Side-chain replacements in a minibinder against a DUF503 protein

The target is a bacterial DUF503 domain-containing protein.

Target sequence: MVVGVSRVDIFFPENHSLKDKRQMLRKVIEKTRAKFNISMIEVDQSNLWQRARIGFTVAGVRQDHVNKVIENVHEYMESLYLGEVIDTSSEIIVIGNEI

Starting binder sequence: SRAALLAYLLSGEARSVVLEKARRVESSSRRKNGFTVEKVEEALSNGLDDALKRELIRGLSAAVDRFHEEGRPELVAVAFGLIEYFVALRRALS

Co-folded model of the target and the binder:
Amino acid sequence: MVVGVSRVDIFFPENHSLKDKRQMLRKVIEKTRAKFNISMIEVDQSNLWQRARIGFTVAGVRQDHVNKVIENVHEYMESLYLGEVIDTSSEIIVIGNEI
Amino acid sequence: SRAALLAYLLSGEARSVVLEKARRVESSSRRKNGFTVEKVEEALSNGLDDALKRELIRGLSAAVDRFHEEGRPELVAVAFGLIEYFVALRRALS
Repeated sequence: MVVGVSRVDIFFPENHSLKDKRQMLRKVIEKTRAKFNISMIEVDQSNLWQRARIGFTVAGVRQDHVNKVIENVHEYMESLYLGEVIDTSSEIIVIGNEI
Repeated sequence: SRAALLAYLLSGEARSVVLEKARRVESSSRRKNGFTVEKVEEALSNGLDDALKRELIRGLSAAVDRFHEEGRPELVAVAFGLIEYFVALRRALS
């Protein structure tokens, strides 16, 4: 089994409050989870109005497939135009034995 | 227009303000974060590709975290302003 882990930083240049950030972030997470079979949460729930950090995981059989899903999730999040994706960091983890 | 925005972003006035703010962030950072005035100078002189933008923004985002933890909201605002600048510059160049 292969697990992809990705961390995404989103910048909201026009947010004026934590309430605005949480509303936009809820939309991003809800829409993305509806489109992809992934687990996704807000990470490091800081009180910064203009930046959020999201984590998600992807399970699969093949590493190339999991990498493709991660790329598609990043592209989808950018296509929502709810915030600017300013950084991503991803890792692939192999779990379990094939014996 | 995109050409007018680029001309402003690279004007002598805008470059002076960006470098002043970059020096503030670098000198005020208590931990290494990968953001340096040298990298900013490279971006302003030689252009901003995706790799250099990624390095600058990662360093600035780490600085935001540290300044926020330290209770220094004015430096948080400076660091976010630089992030916005480099996002705008990269878009204008691409």

Nothing here was measured: every structure and every effect on binding is a computed prediction.

The first variant has tryptophan in place of Ile57, on binder helix 4. Its predicted interaction with the target is essentially unaffected. Both side chains rest against target Ile86, so the larger ring seems to fit without adding much, even though binder Ser61 gains a hydrogen bond to target Asp9 and binder Arg90 a salt bridge to target Glu84. The starting design remains the reference, meaning the best design so far, from which each variant is made and against which it is judged.

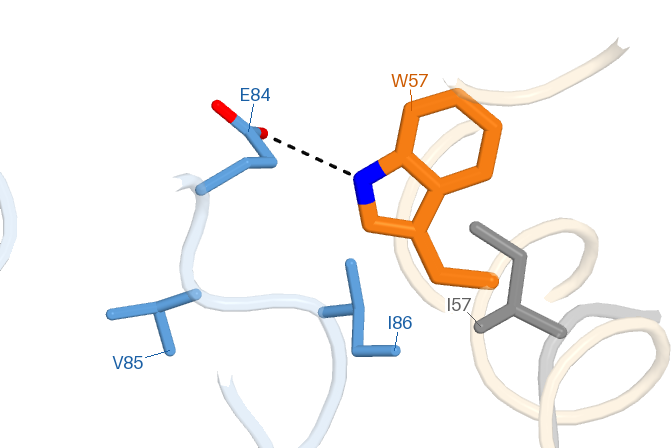
Tryptophan in place of Ile57 near target Glu84, Val85 and Ile86, with the old side chain gray, the new one orange and target residues blue. Dashes in these pictures mark polar contacts in a single prediction; only those that persist from model to model count as bonds in the text.

With serine in place of His68, also on helix 4, no real effect on affinity is expected. Histidine lies against Leu48 in a target loop, which the short serine only grazes. That histidine contact appears dispensable, and the reference stays.

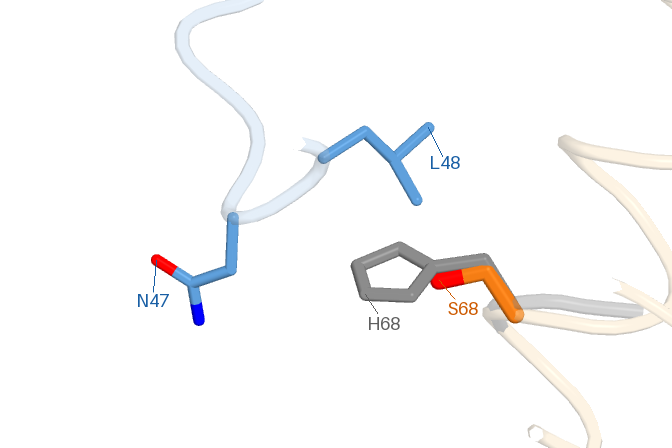
Serine in place of His68, with target Asn47 and Leu48.

When glutamate is introduced in place of Asp65 on helix 4, predicted binding declines sharply. Aspartate forms salt bridges with Arg51 and Arg53 on a target strand, whereas the variant cannot be placed reliably on the target. The charge is unchanged, so glutamate's extra methylene probably puts the carboxylate out of position. Asp65 stays.

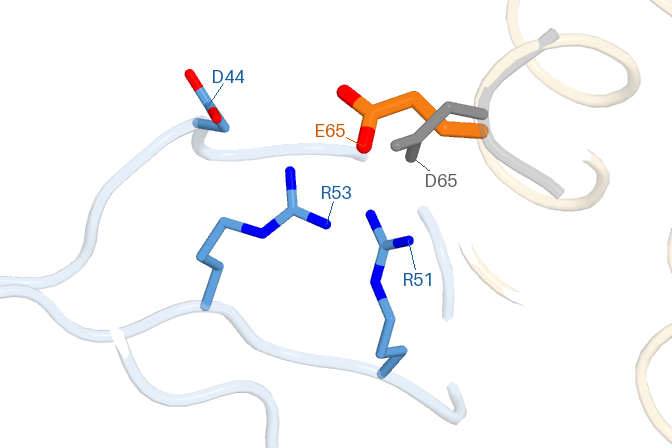
Glutamate in place of Asp65, overlaid on the reference pose, with target Asp44, Arg51 and Arg53.

The next variant combines glutamine in place of Asp65 with asparagine in place of Phe80, on helix 5. Its modelled interaction with the target suffers, and its position is uncertain. Glutamine lacks the charge that pairs with the target arginines, while asparagine lacks the ring that lies against target Phe11, Gln50 and Arg51. Either loss could be responsible, and neither replacement is kept.

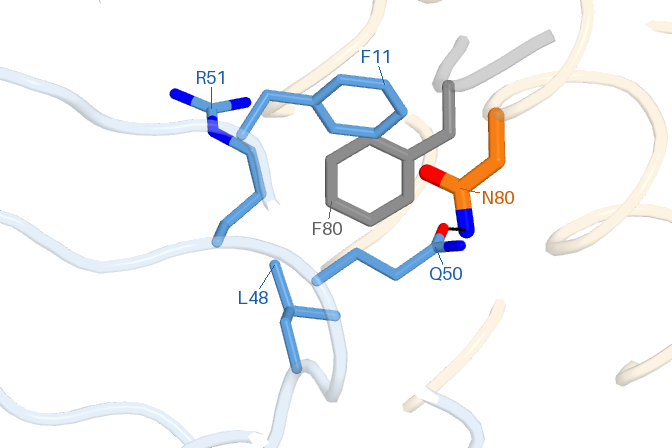
Asparagine in place of Phe80, with target Phe11, Leu48, Gln50 and Arg51.

Glutamate in place of Ala51, on binder helix 4, has no appreciable effect on computed affinity. Neither side chain makes lasting contact with the target, which probably explains why the added charge matters so little. The reference is unchanged.

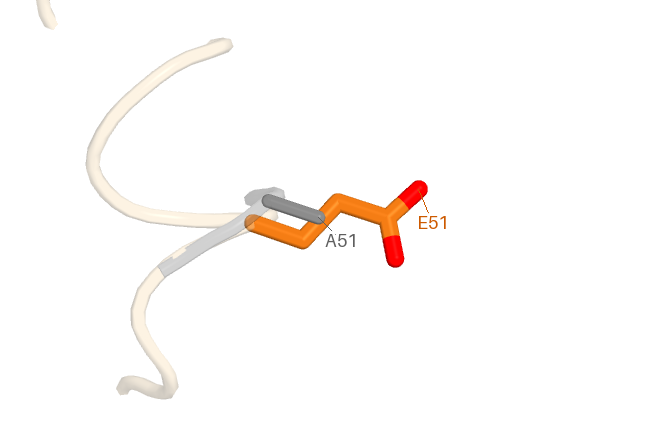
Glutamate in place of binder Ala51, with no target residue near enough to draw.

When tryptophan in place of Val64 and methionine in place of His68 enter together, predicted binding falls steeply. Both original residues touch target Leu48 from successive turns of helix 4, and the variant has no dependable docked arrangement. Crowding by tryptophan is plausible, but its effect cannot be separated from methionine's. Both are dropped.

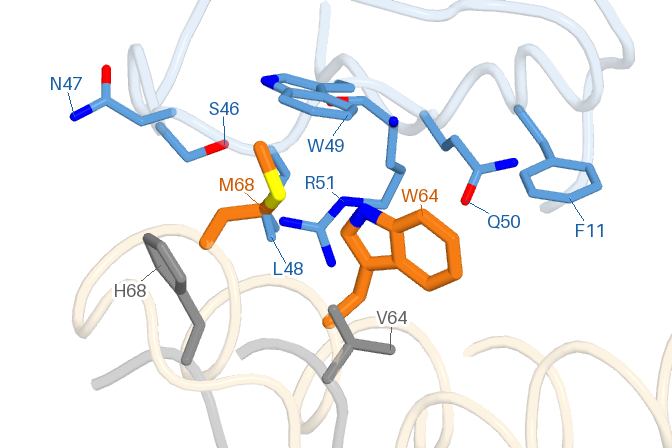
Tryptophan in place of Val64 and methionine in place of His68, overlaid on the reference pose beside target Phe11 and Ser46 through Arg51.

With isoleucine in place of Asp65, the modelled interaction suffers badly, and no trustworthy complex emerges. A branched hydrocarbon cannot form aspartate's salt bridges, so it would presumably leave target Arg51 and Arg53 without their binder partner. Aspartate is retained.

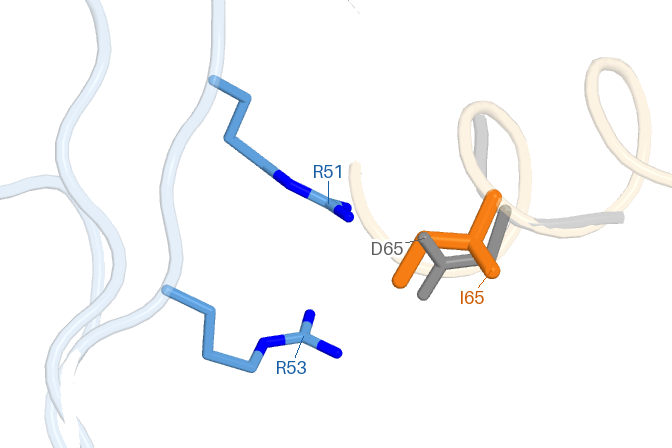
Isoleucine in place of Asp65, overlaid on the reference pose, with target Arg51 and Arg53.

The expected effect on affinity of isoleucine in place of Val76, on helix 5, is beneficial. Valine hardly reaches target Leu48, while isoleucine, one carbon larger, settles against it and probably buries more nonpolar surface. Binder Arg90 also gains a salt bridge to target Glu84, although that appeared in the first variant without benefit. This variant becomes the reference.

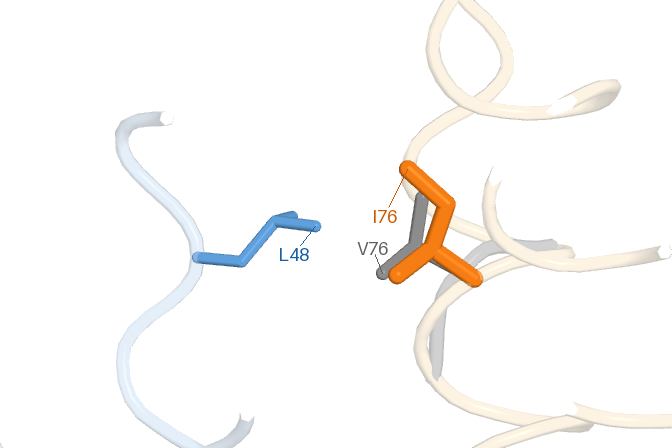
Isoleucine in place of Val76, with target Leu48.

When glutamate is introduced in place of Asp65 in this new reference, predicted binding again declines sharply, leaving the binder's placement unresolved. Aspartate bridges target Arg51 and Arg53 here despite the like charge of target Asp44 nearby. Better packing elsewhere does not seem to relax the need for the shorter acid, which stays.

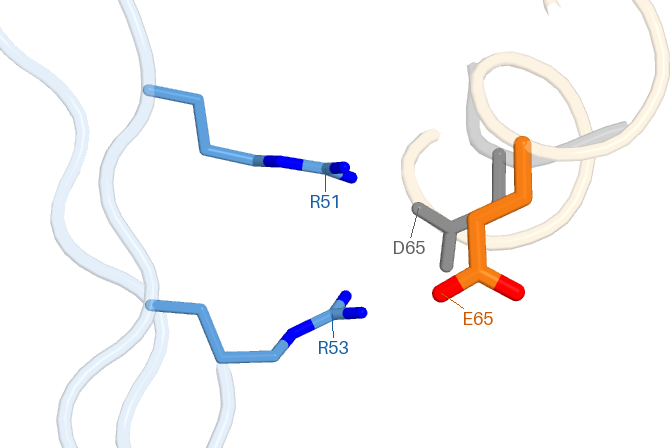
Glutamate in place of Asp65, overlaid on the Ile76 reference pose, with target Arg51 and Arg53.

The computed interaction between the target and a variant with tyrosine in place of Arg58, on helix 4, suffers greatly. Arginine lies against Asp87 on a target strand, whereas the variant finds no convincing orientation. A flexible, positive side chain likely suits this acidic neighbor better than a rigid, neutral ring. Arg58 is kept.

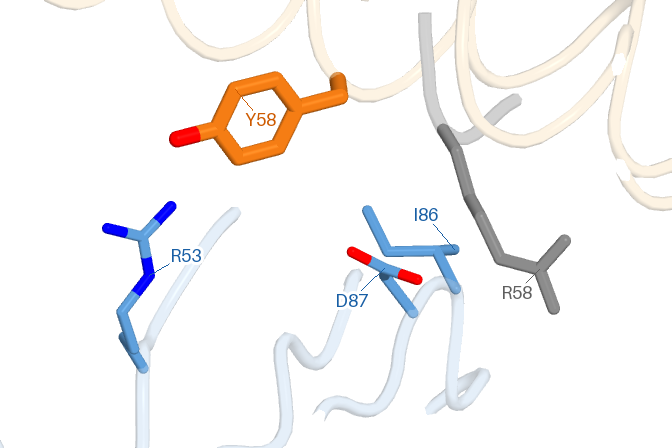
Tyrosine in place of Arg58, with target Arg53, Ile86 and Asp87.

For methionine in place of Ile76, the predicted effect on affinity is strongly detrimental. Isoleucine nestles against target Leu48, but the variant is too uncertainly placed to assign contacts. Valine and isoleucine both branch close to the backbone, so that compact shape may matter more than hydrophobicity alone. Ile76 remains.

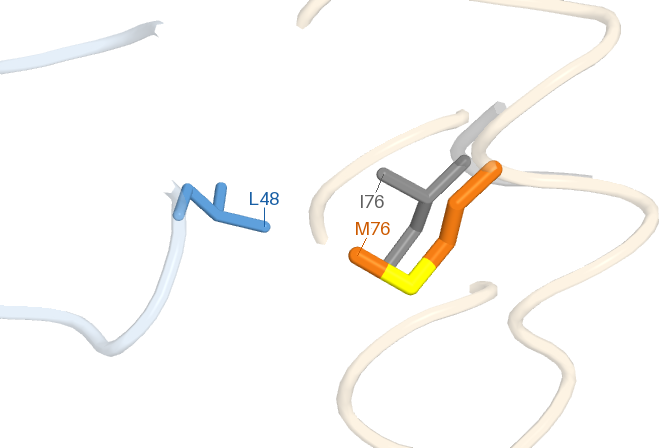
Methionine in place of Ile76, with target Leu48.

When the reference receives valine in place of Ser61 and tyrosine in place of Asp65, modelled binding drops severely, with no well-defined complex. Ser61 hydrogen bonds to target Arg51 through both backbone and side chain. Valine removes its hydroxyl, and tyrosine removes the neighboring charge that pairs with target Arg51 and Arg53. Other replacements of Asp65 are very costly alone, so valine's share is unknown. Neither is adopted.

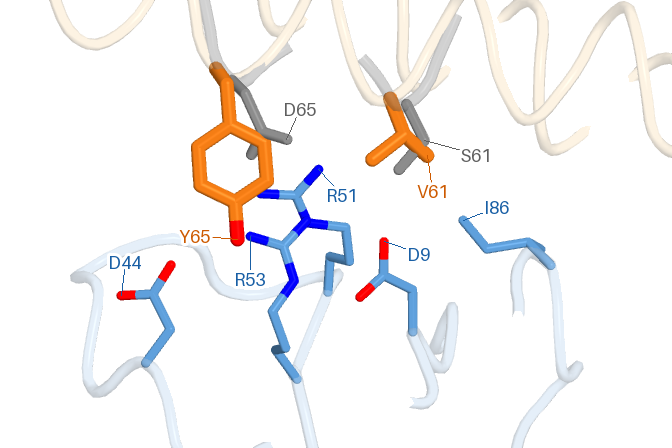
Valine in place of Ser61 and tyrosine in place of Asp65, overlaid on the reference pose, with target Asp9, Asp44, Arg51, Arg53 and Ile86.

With methionine in place of Ile83, on helix 5, the predicted interaction benefits. Both residues press against Phe11 on a target strand, and flexible methionine may fit the ring more comfortably. Elsewhere, binder Lys53 gains a salt bridge to target Glu84 as binder Arg90 loses its own. Binder Ser61 meets target Ile86, binder His68 hydrogen bonds to target Asn47, and binder Asp65 is no longer close to target Asp44. The gain may therefore reflect a wider resettling. This variant is now the reference.

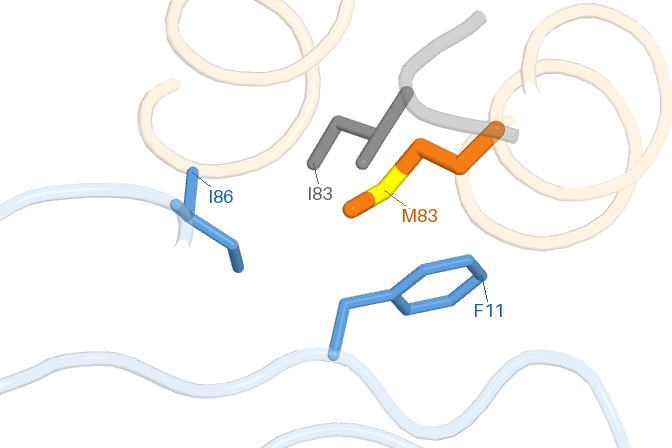
Methionine in place of Ile83, with target Phe11 and Ile86.

Methionine in place of Ile57 together with glutamine in place of His68 has a beneficial effect on expected affinity. Binder residue 57 shifts its contact from target Ile86 to Phe11, while binder Met83 now also reaches Ile86. Glutamine keeps the contact with target Leu48 but gives up the hydrogen bond to Asn47. Better coverage of the target's hydrophobic strand residues is a plausible cause, though neither replacement is tested alone. Both pass into the reference.

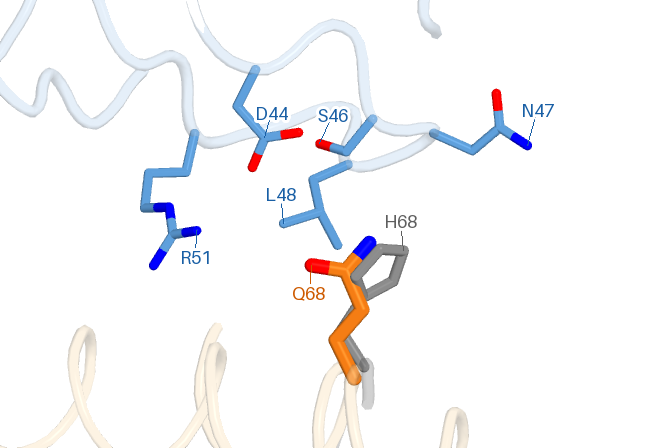
Glutamine in place of His68, with target Asp44, Ser46, Asn47, Leu48 and Arg51.

When asparagine in place of Arg58 and isoleucine in place of Gln68 are introduced, predicted binding declines greatly. Arginine's salt bridge to target Asp87 and its packing against Ile86 and Asp87 give way to a hydrogen bond with Asp87. Isoleucine still touches target Leu48, but binder Val64 and Ile76 lose that residue, and binder Phe80 loses target Trp49. The result fits a need for arginine at position 58, although isoleucine may also disturb the packing around the loop. The reference stands.

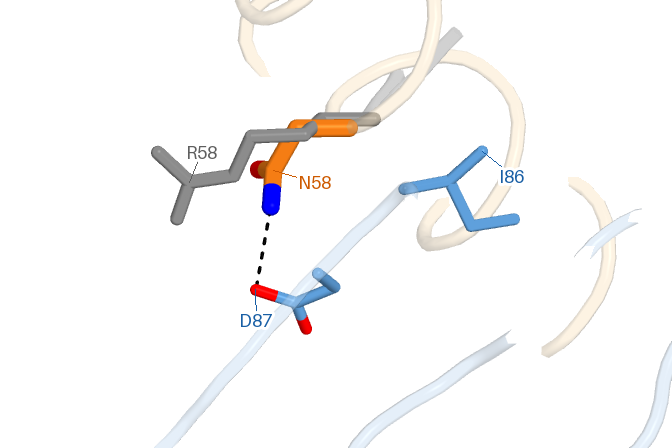
Asparagine in place of Arg58, with target Ile86 and Asp87.

The modelled interaction between the target and a variant with arginine in place of Gln68 suffers. Arginine preserves the contact with target Leu48 and adds a salt bridge to target Asp44, but it also brings positive charge near target Arg51, and binder Phe80 parts from target Trp49. Repulsion and lost packing may outweigh the new bridge, and glutamine stays.

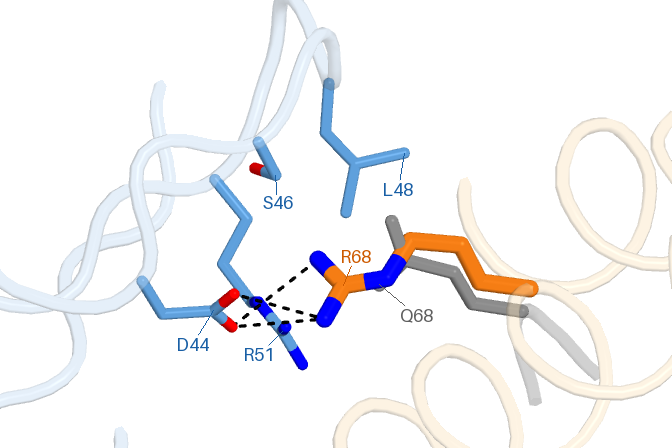
Arginine in place of Gln68, with target Asp44, Ser46, Leu48 and Arg51.

The best design overall carries Met57, Gln68, Ile76 and Met83. It ranks far above the start in predicted binding, and its interface is modelled with confidence.

Final binder sequence: SRAALLAYLLSGEARSVVLEKARRVESSSRRKNGFTVEKVEEALSNGLDDALKRELMRGLSAAVDRFQEEGRPELIAVAFGLMEYFVALRRALS

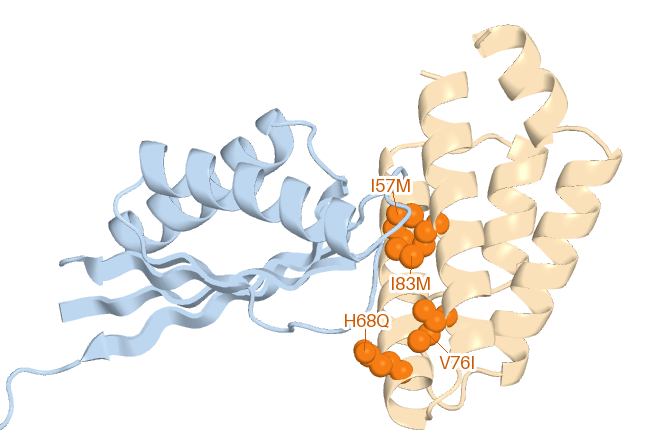
The whole final complex, with the target pale blue, the binder pale orange and side chains that differ from the start as orange spheres.

The predictions favor a binder that combines precisely placed charges with well-fitted nonpolar side chains on helices 4 and 5. The clearest preference is for aspartate at binder position 65, facing target Arg51 and Arg53, with Ser61 hydrogen bonding alongside. Arginine is favored at position 58, opposite target Asp87. Binder Lys53 and Arg91 also pair with target Glu84, though neither is varied.

Around target Phe11 and Ile86, the favored binder has methionine at 83 and possibly at 57, with aromatic Phe80 spanning from Phe11 to the loop containing Leu48. Against target Leu48, it has isoleucine at 76, valine at 64 and a neutral polar residue such as glutamine at 68. The predictions argue against lengthening or neutralizing binder Asp65, giving up Arg58, and placing methionine at 76 or arginine at 68. Great bulk at 64 and a small polar residue at 80 also look risky, although that evidence comes only from paired replacements.